# Refining a minibinder against a YunG family protein

The target is a YunG family protein from Actinomycetes, or possibly one domain of it, and the binder has 63 residues. All structures and outcomes here come from a structural model and remain unverified predictions.

Target sequence: MAEGSGEVSRQRLFAALRSRWSAATSVDPAWSSGNPALGQCAVTALVIQEYLGGDLIRAKVGTVSHYWNRLPDGDIDLTREQFSRFVPTDVSVQQRERLLNNSETRSRYERLLSQVTAEFELRENIV

Starting binder: SMSRAELLQRLAELKAELAELKRQKREVKAQGRSSPSIPEIVRLRIAIFKVNAKIEDVEAKLA

Structure prediction before any mutation:
Amino acid sequence: MAEGSGEVSRQRLFAALRSRWSAATSVDPAWSSGNPALGQCAVTALVIQEYLGGDLIRAKVGTVSHYWNRLPDGDIDLTREQFSRFVPTDVSVQQRERLLNNSETRSRYERLLSQVTAEFELRENIV
Amino acid sequence: SMSRAELLQRLAELKAELAELKRQKREVKAQGRSSPSIPEIVRLRIAIFKVNAKIEDVEAKLA
């Protein structure tokens, strides 16, 4: 696991993720700009893991599987905002390979990752 | 538990790594209109982010 994820860099990553959540990256067909985190938890956790490392955490929240990140310095959960009540059960470490074996999850993840990396390049090119 | 001198040496190493990654990205992009390597561009963008995050941490410790 790589060390050195500074707070400013993390905030830039989180902003890029939030700006790139769309219907195309959501598993939930009810996605809208009014609830942009809806259906984004697996792909968001995968992108964060690619950038920051750490473990993927899976739990049940109500009737759905929810995913987030556990790093040495704490948990990151950008998509928690989709839930009005957050009472997770059955918490466990999720293997990255098991998530990416689902082709729909992989496709949405690759789309989000590509868009997030492009977002950084556009901002990096501003003098 | 790194000393100031060790942090300065680490910072110099990270800045050299950043410069090399940026050079590699320019090279891949120069190929890109006729034969783009999108996975390589993505890899380099992520590597650059990681190095910049490490630089930020070292600079914070030196502050």

The binder meets the target mainly through its second helix. Its Val42, Ile46 and Phe49 lie on a helical surface that includes the target's Leu13, Tyr51, Leu113 and Phe120. On one side, the binder's Lys29 and Arg45 form salt bridges with the target's Glu121. On the other, its Glu56 and Asp57 reach the target's N-terminal segment.

Each trial changes the baseline, meaning the best design so far, and is compared with it. Changed residues always belong to the binder.

## Trial 1: K25L + D57Q

Lys25, in the first helix, grazes the target's Glu121, while Asp57 touches the target's Gly4 and hydrogen-bonds to the Ser5 backbone. The pair ranks about the same, so the baseline stays. Leu25 still grazes Glu121, and Gln57 rests against Ser5 without the hydrogen bond, suggesting that this bond is dispensable.

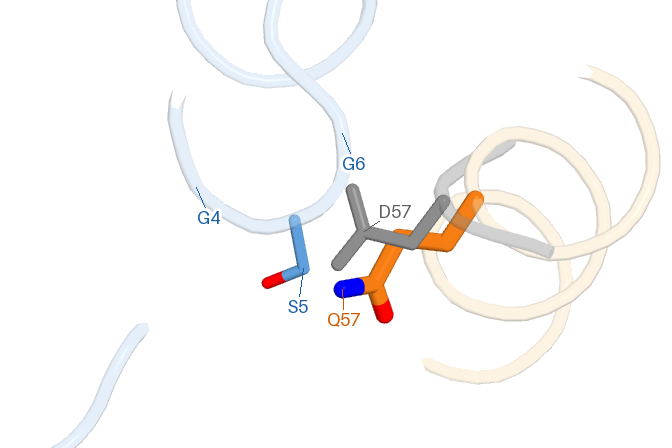
D57Q beside the target's Gly4, Ser5 and Gly6, with the old side chain gray, the new one orange and target residues blue. Dashes in these pictures mark polar contacts in a single prediction; the discussion ignores those that don't recur across predictions.

## Trial 2: F49I

Phe49 sits in a mostly hydrophobic pocket formed by the target's Ser9, Leu13, Tyr51, Leu52 and Phe120. With isoleucine there, the design ranks far worse and is dropped. The model cannot place the binder reliably. Isoleucine is hydrophobic too, but its shorter, branched shape probably cannot fill the space of a flat ring.

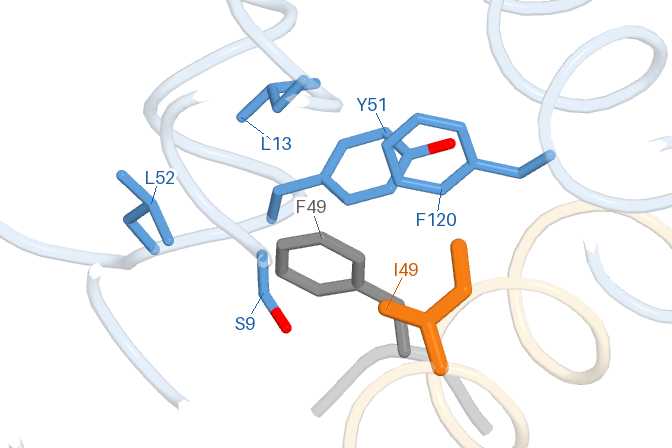
F49I among the target's Ser9, Leu13, Tyr51, Leu52 and Phe120.

## Trial 3: F49E

Glutamate now replaces the ring in the same pocket. This variant ranks far worse and is discarded, with no dependable binding position. Besides losing the ring's packing, it would bury a charge among nonpolar side chains, which is usually costly.

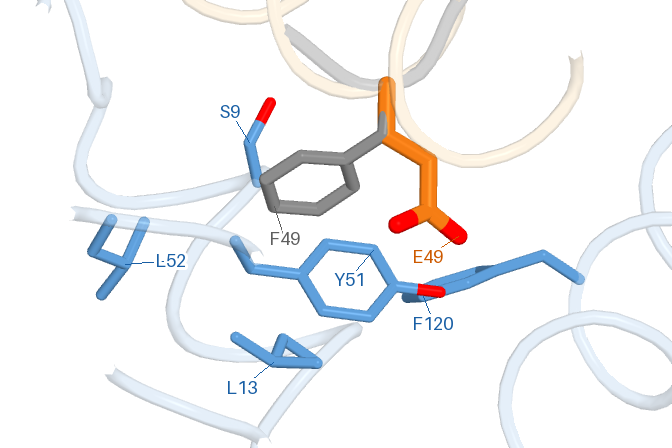
F49E overlaid on the baseline's pose, with the target's Leu13, Tyr51, Leu52 and Phe120.

## Trial 4: K50M

Lys50, in the second helix, lies along the target's Tyr51 and hydrogen-bonds to the Glu50 backbone. Methionine ranks worse, and lysine stays. Met50 only brushes Tyr51 and has no amino group to donate the bond. These losses probably outweigh a new hydrogen bond from the binder's Arg45 to the target's Thr117.

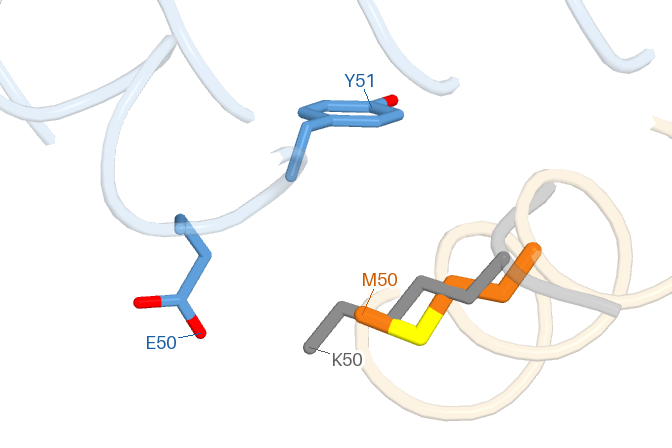
K50M near the target's Glu50 and Tyr51.

## Trial 5: R33K + I46V

Arg33 is a loop residue with no lasting target contact, whereas Ile46 touches the target's Glu50, Tyr51, Leu113 and Thr117. The ranking is essentially unchanged, and neither change is kept. Lys33 also stays clear of the target. Val46 loses Leu113 and Thr117 but keeps Glu50 and Tyr51, which appears to be enough.

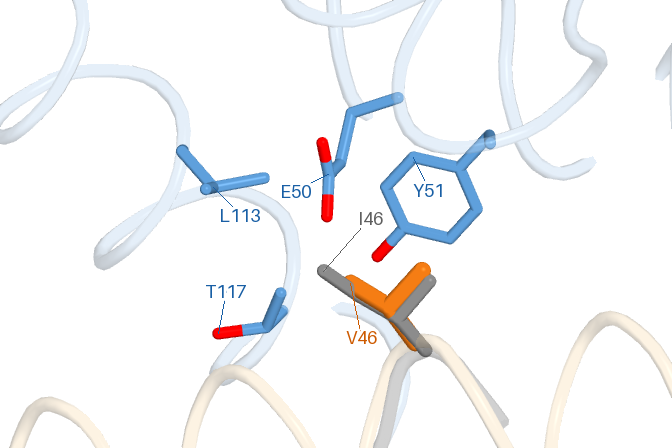
I46V with the target's Glu50, Tyr51, Leu113 and Thr117.

## Trial 6: K61R

Lys61, near the end of the second helix, has no steady partner on the target. Arginine ranks level with it, leaving the baseline in place. Arg61 just reaches the target's Met1, and the bond between the binder's Arg45 and the target's Thr117 reappears, but neither seems to add much.

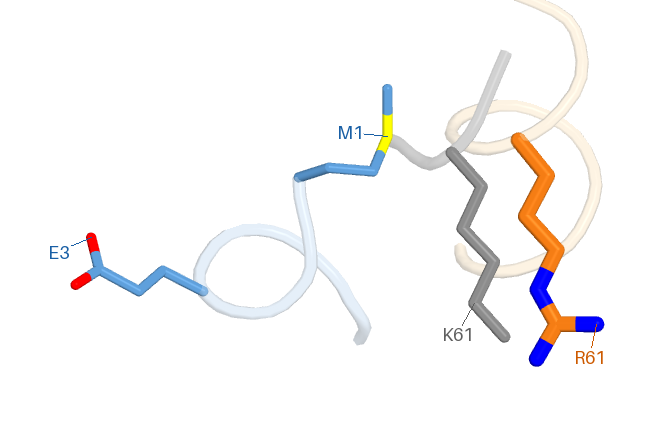
K61R near the target's Met1 and Glu3.

## Trial 7: I46K + K54N

Ile46 lies between the target's Tyr51 and Leu113, and Lys54, farther along the helix, skims the target's Glu3 and Gly4. Together the changes rank far worse and are set aside. The binder's placement becomes uncertain. A charge in the hydrophobic site at 46 is a plausible cause, though K54N may contribute.

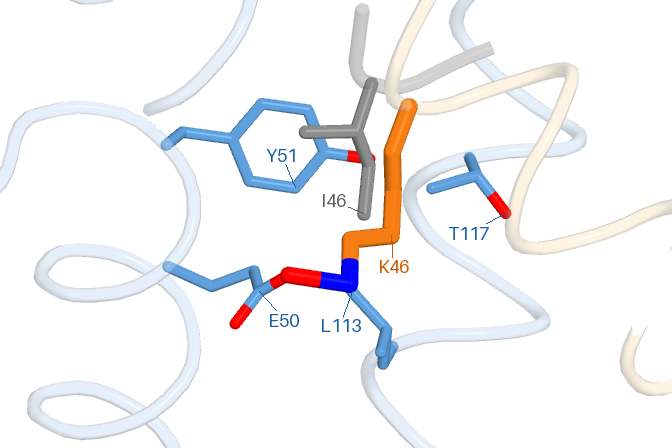
I46K with the target's Glu50, Tyr51, Leu113 and Thr117.

## Trial 8: K29R + I46A

This trial alters the first helix's salt bridge to the target's Glu121 and shrinks the side chain lying against the target's Tyr51 and Leu113. The result ranks far worse and is not kept. No reliable complex emerges. Arginine preserves the charge, so a gap left by alanine is the likelier explanation, but the two changes are not tested separately.

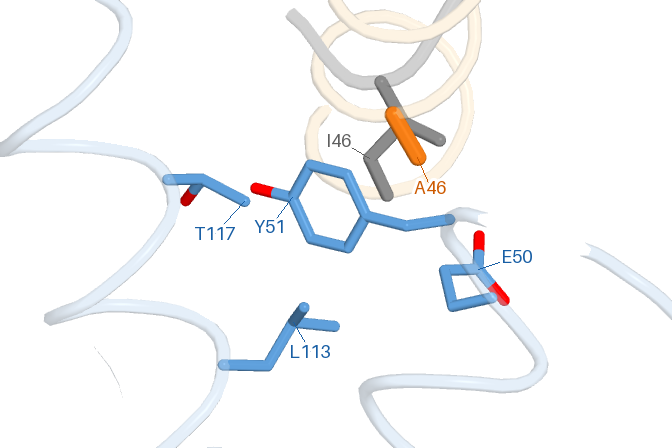
I46A with the target's Glu50, Tyr51, Leu113 and Thr117.

## Trial 9: S1N + I46V

Ser1, at the binder's free end, makes no steady contact, and Ile46 again spans the target's Tyr51 and Leu113. The variant ranks about even, so the baseline holds. Asn1 finds no partner, Val46 keeps only the target's Glu50 and Tyr51, and the binder's Phe49 loses the target's Leu52. Valine seems to retain enough branched, nonpolar bulk for this site.

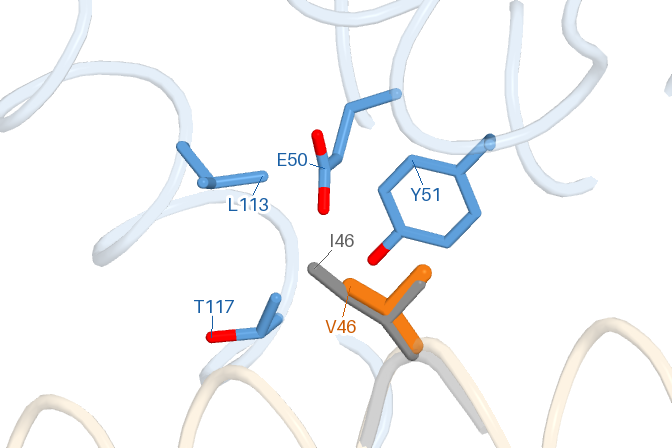
I46V beside the target's Glu50, Tyr51, Leu113 and Thr117.

## Trial 10: F49L + E56Q

Phe49 fills the pocket, while Glu56 touches the target's Gly6 and Val8 and hydrogen-bonds to the Val8 and Ser9 backbone and the Ser9 side chain. This combination ranks far worse and is dropped, with the binding position unresolved. Losing the ring could suffice, as in earlier trials, but neutral glutamine may also accept those hydrogen bonds less well.

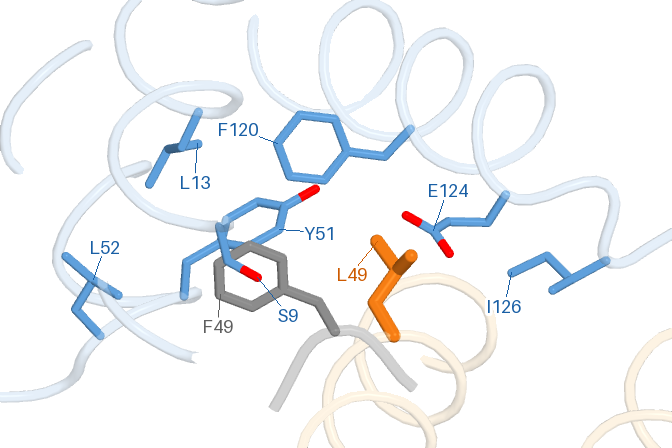
F49L with target residues including Leu13, Tyr51, Leu52 and Phe120.

## Trial 11: V42I + D57N

Val42, early in the second helix, touches the target's Leu113, and Asp57 meets the target's Gly4 and Ser5. The pair ranks better and becomes the baseline. Ile42 keeps Leu113 and extends to the target's Ser114, while Asn57 rests against Ser5. Fuller packing at 42 could help, as could removing a negative charge near the target's acidic N-terminus, so neither change can take the credit alone.

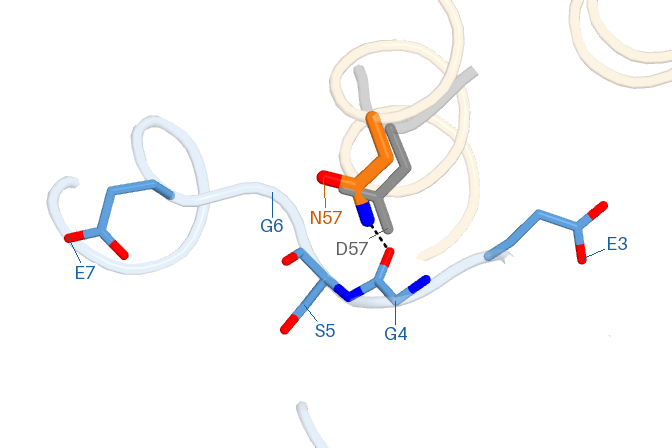
D57N beside the target's Glu3, Gly4, Ser5, Gly6 and Glu7.

## Trial 12: E56L

In the new baseline, Glu56 hydrogen-bonds to the backbone of the target's Glu7, Val8 and Ser9, and to the Ser9 side chain. Leucine ranks worse, so glutamate remains. Leu56 instead touches the target's Ser5 and bonds to it through its own backbone, and the binder's Phe49 loses the target's Leu52. A carboxylate suits the exposed backbone NH groups at the start of a helix, a role leucine's side chain cannot fill.

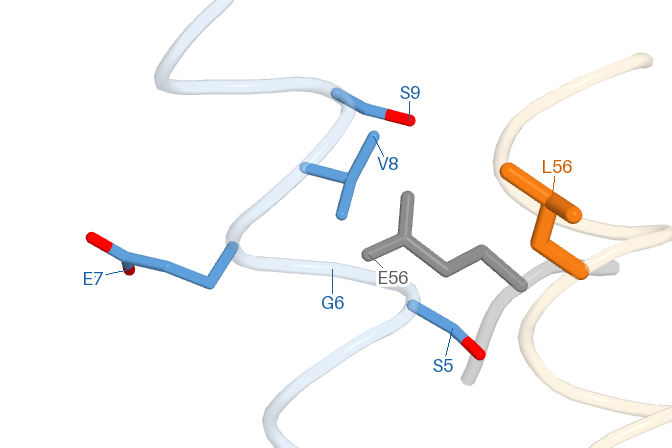
E56L along the target's Ser5, Gly6, Glu7, Val8 and Ser9.

## Trial 13: F49Q

Glutamine takes the place of the ring that lies among the target's Leu13, Tyr51 and Phe120. It ranks far worse and is not carried forward. The model finds no convincing arrangement. Since glutamine is neutral, charge alone is unlikely to explain the glutamate result, and the pocket seems to need a broad nonpolar surface.

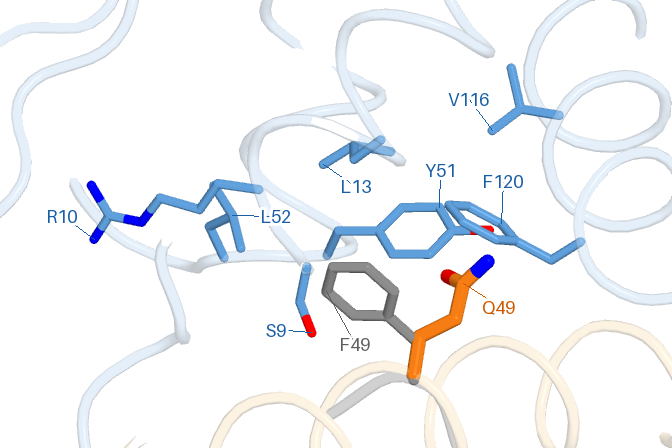
F49Q overlaid on the baseline's pose, with target residues including Leu13, Tyr51, Leu52 and Phe120.

## Trial 14: R45A

Arg45, in the second helix, lies across the target's Thr117, Ala118 and Glu121 and forms a salt bridge with the last. Alanine ranks better and joins the baseline. Ala45 only grazes Thr117 and Glu121, and the binder's Ile42 takes over the Thr117 contact from Ile46. Removing a long side chain may let the helices settle together, while an exposed salt bridge often contributes little.

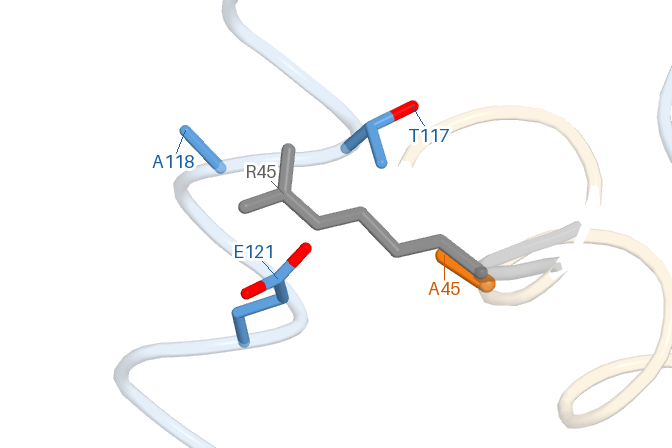
R45A facing the target's Thr117, Ala118 and Glu121.

## Trial 15: A5E

Ala5 sits early in the first helix, away from the target. The ranking hardly moves, and alanine stays. Glu5 makes no steady contact either, so its charge probably just meets solvent.

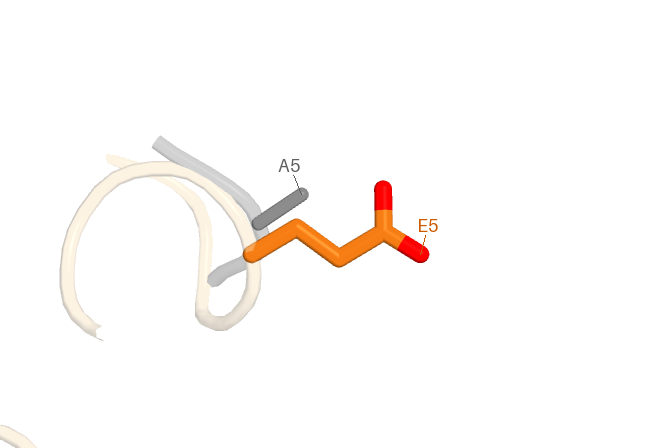
A5E, with no target residue close enough to be drawn.

## Trial 16: F49M + N57M

Phe49 occupies the pocket, and Asn57 hydrogen-bonds to the target's Gly6 backbone in this baseline. The double change ranks far worse and is discarded. The binder has no well-defined position. Flexible methionine probably substitutes poorly for the ring, though losing the polar side chain at 57 may add to the effect.

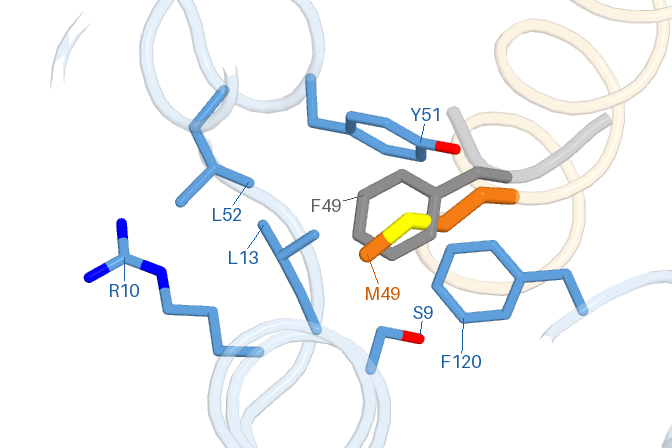
F49M with target residues including Leu13, Tyr51, Leu52 and Phe120.

## Trial 17: K29H

Lys29 forms a salt bridge with the target's Glu121. Histidine ranks much the same, so the baseline is retained. His29 has no steady target contact, suggesting that this bridge, like that of Arg45, is not essential.

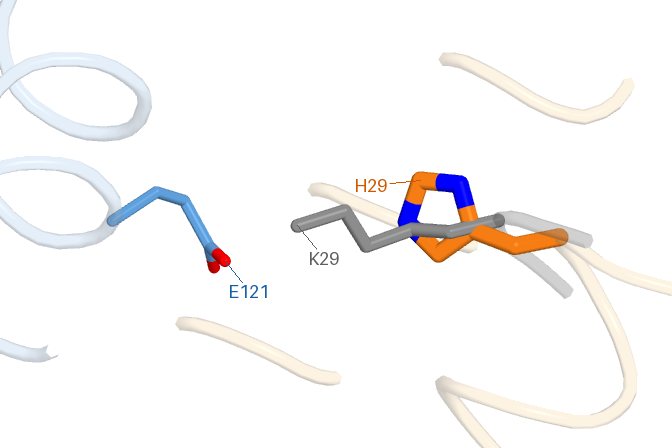
K29H near the target's Glu121.

## Trial 18: I38N

Ile38 lies in the loop between the binder's helices and has no lasting contact with the target. With asparagine, the design ranks far better and becomes the baseline. Asn38 makes no steady contact either, but the binder's Pro36 now rests against the target's Thr117 and Ala118, while Ile42 loses the target's Ser114. The effect appears indirect: asparagine often favors turns and helix starts, and may shape the loop so that Pro36 reaches the target.

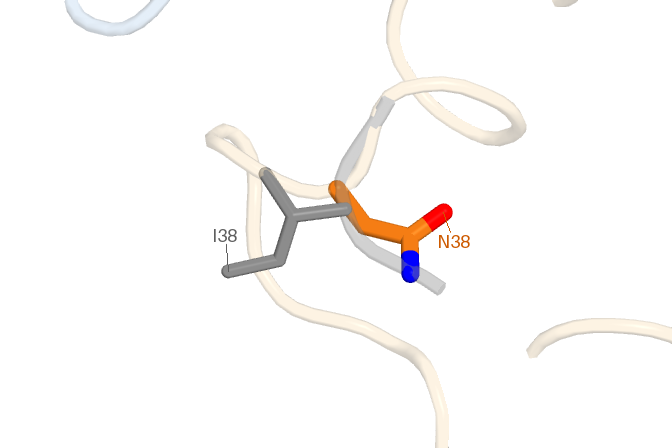
I38N, with no target residue close enough to be drawn.

## The resulting design

The best design carries I38N + V42I + R45A + D57N. It ranks far better than the start, and its interface is predicted with confidence.

Final binder: SMSRAELLQRLAELKAELAELKRQKREVKAQGRSSPSNPEIIRLAIAIFKVNAKIENVEAKLA

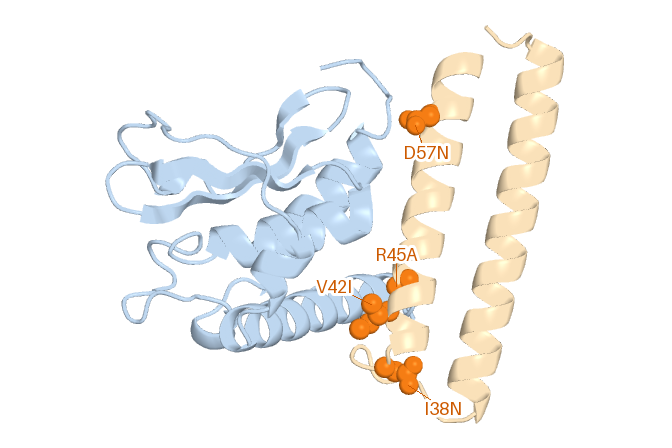
The final complex, with the target pale blue, the binder pale orange and side chains that differ from the start as orange spheres.

## What this target wants from a binder

The predictions favor a hydrophobic core built around the binder's Phe49, seated among the target's Leu13, Tyr51, Leu52 and Phe120. Every variant lacking this ring ranks far worse, although no other aromatic is tried. Beside it, position 46 suits isoleucine or valine against the target's Tyr51, and lysine or alanine there appears risky, on the evidence of paired changes.

Among the binder's polar residues, the model favors Glu56 for the target's backbone from Glu7 to Ser9, and Lys50 beside the target's Tyr51. The nonpolar replacements tried at both rank worse. Ile42, against the target's Leu113 and Thr117, and Asn57, at the target's Ser5 and Gly6, are favored as a pair.

Near the target's Thr117 and Ala118, the predictions prefer small Ala45 to arginine, along with Asn38 in the loop, which seems to bring Pro36 into contact. The binder's Lys25 and Lys29 both pair with the target's Glu121 in the final model, and Lys25 also with Glu124, but salt bridges at this edge appear to matter less than the ring in its pocket and a close fit around it.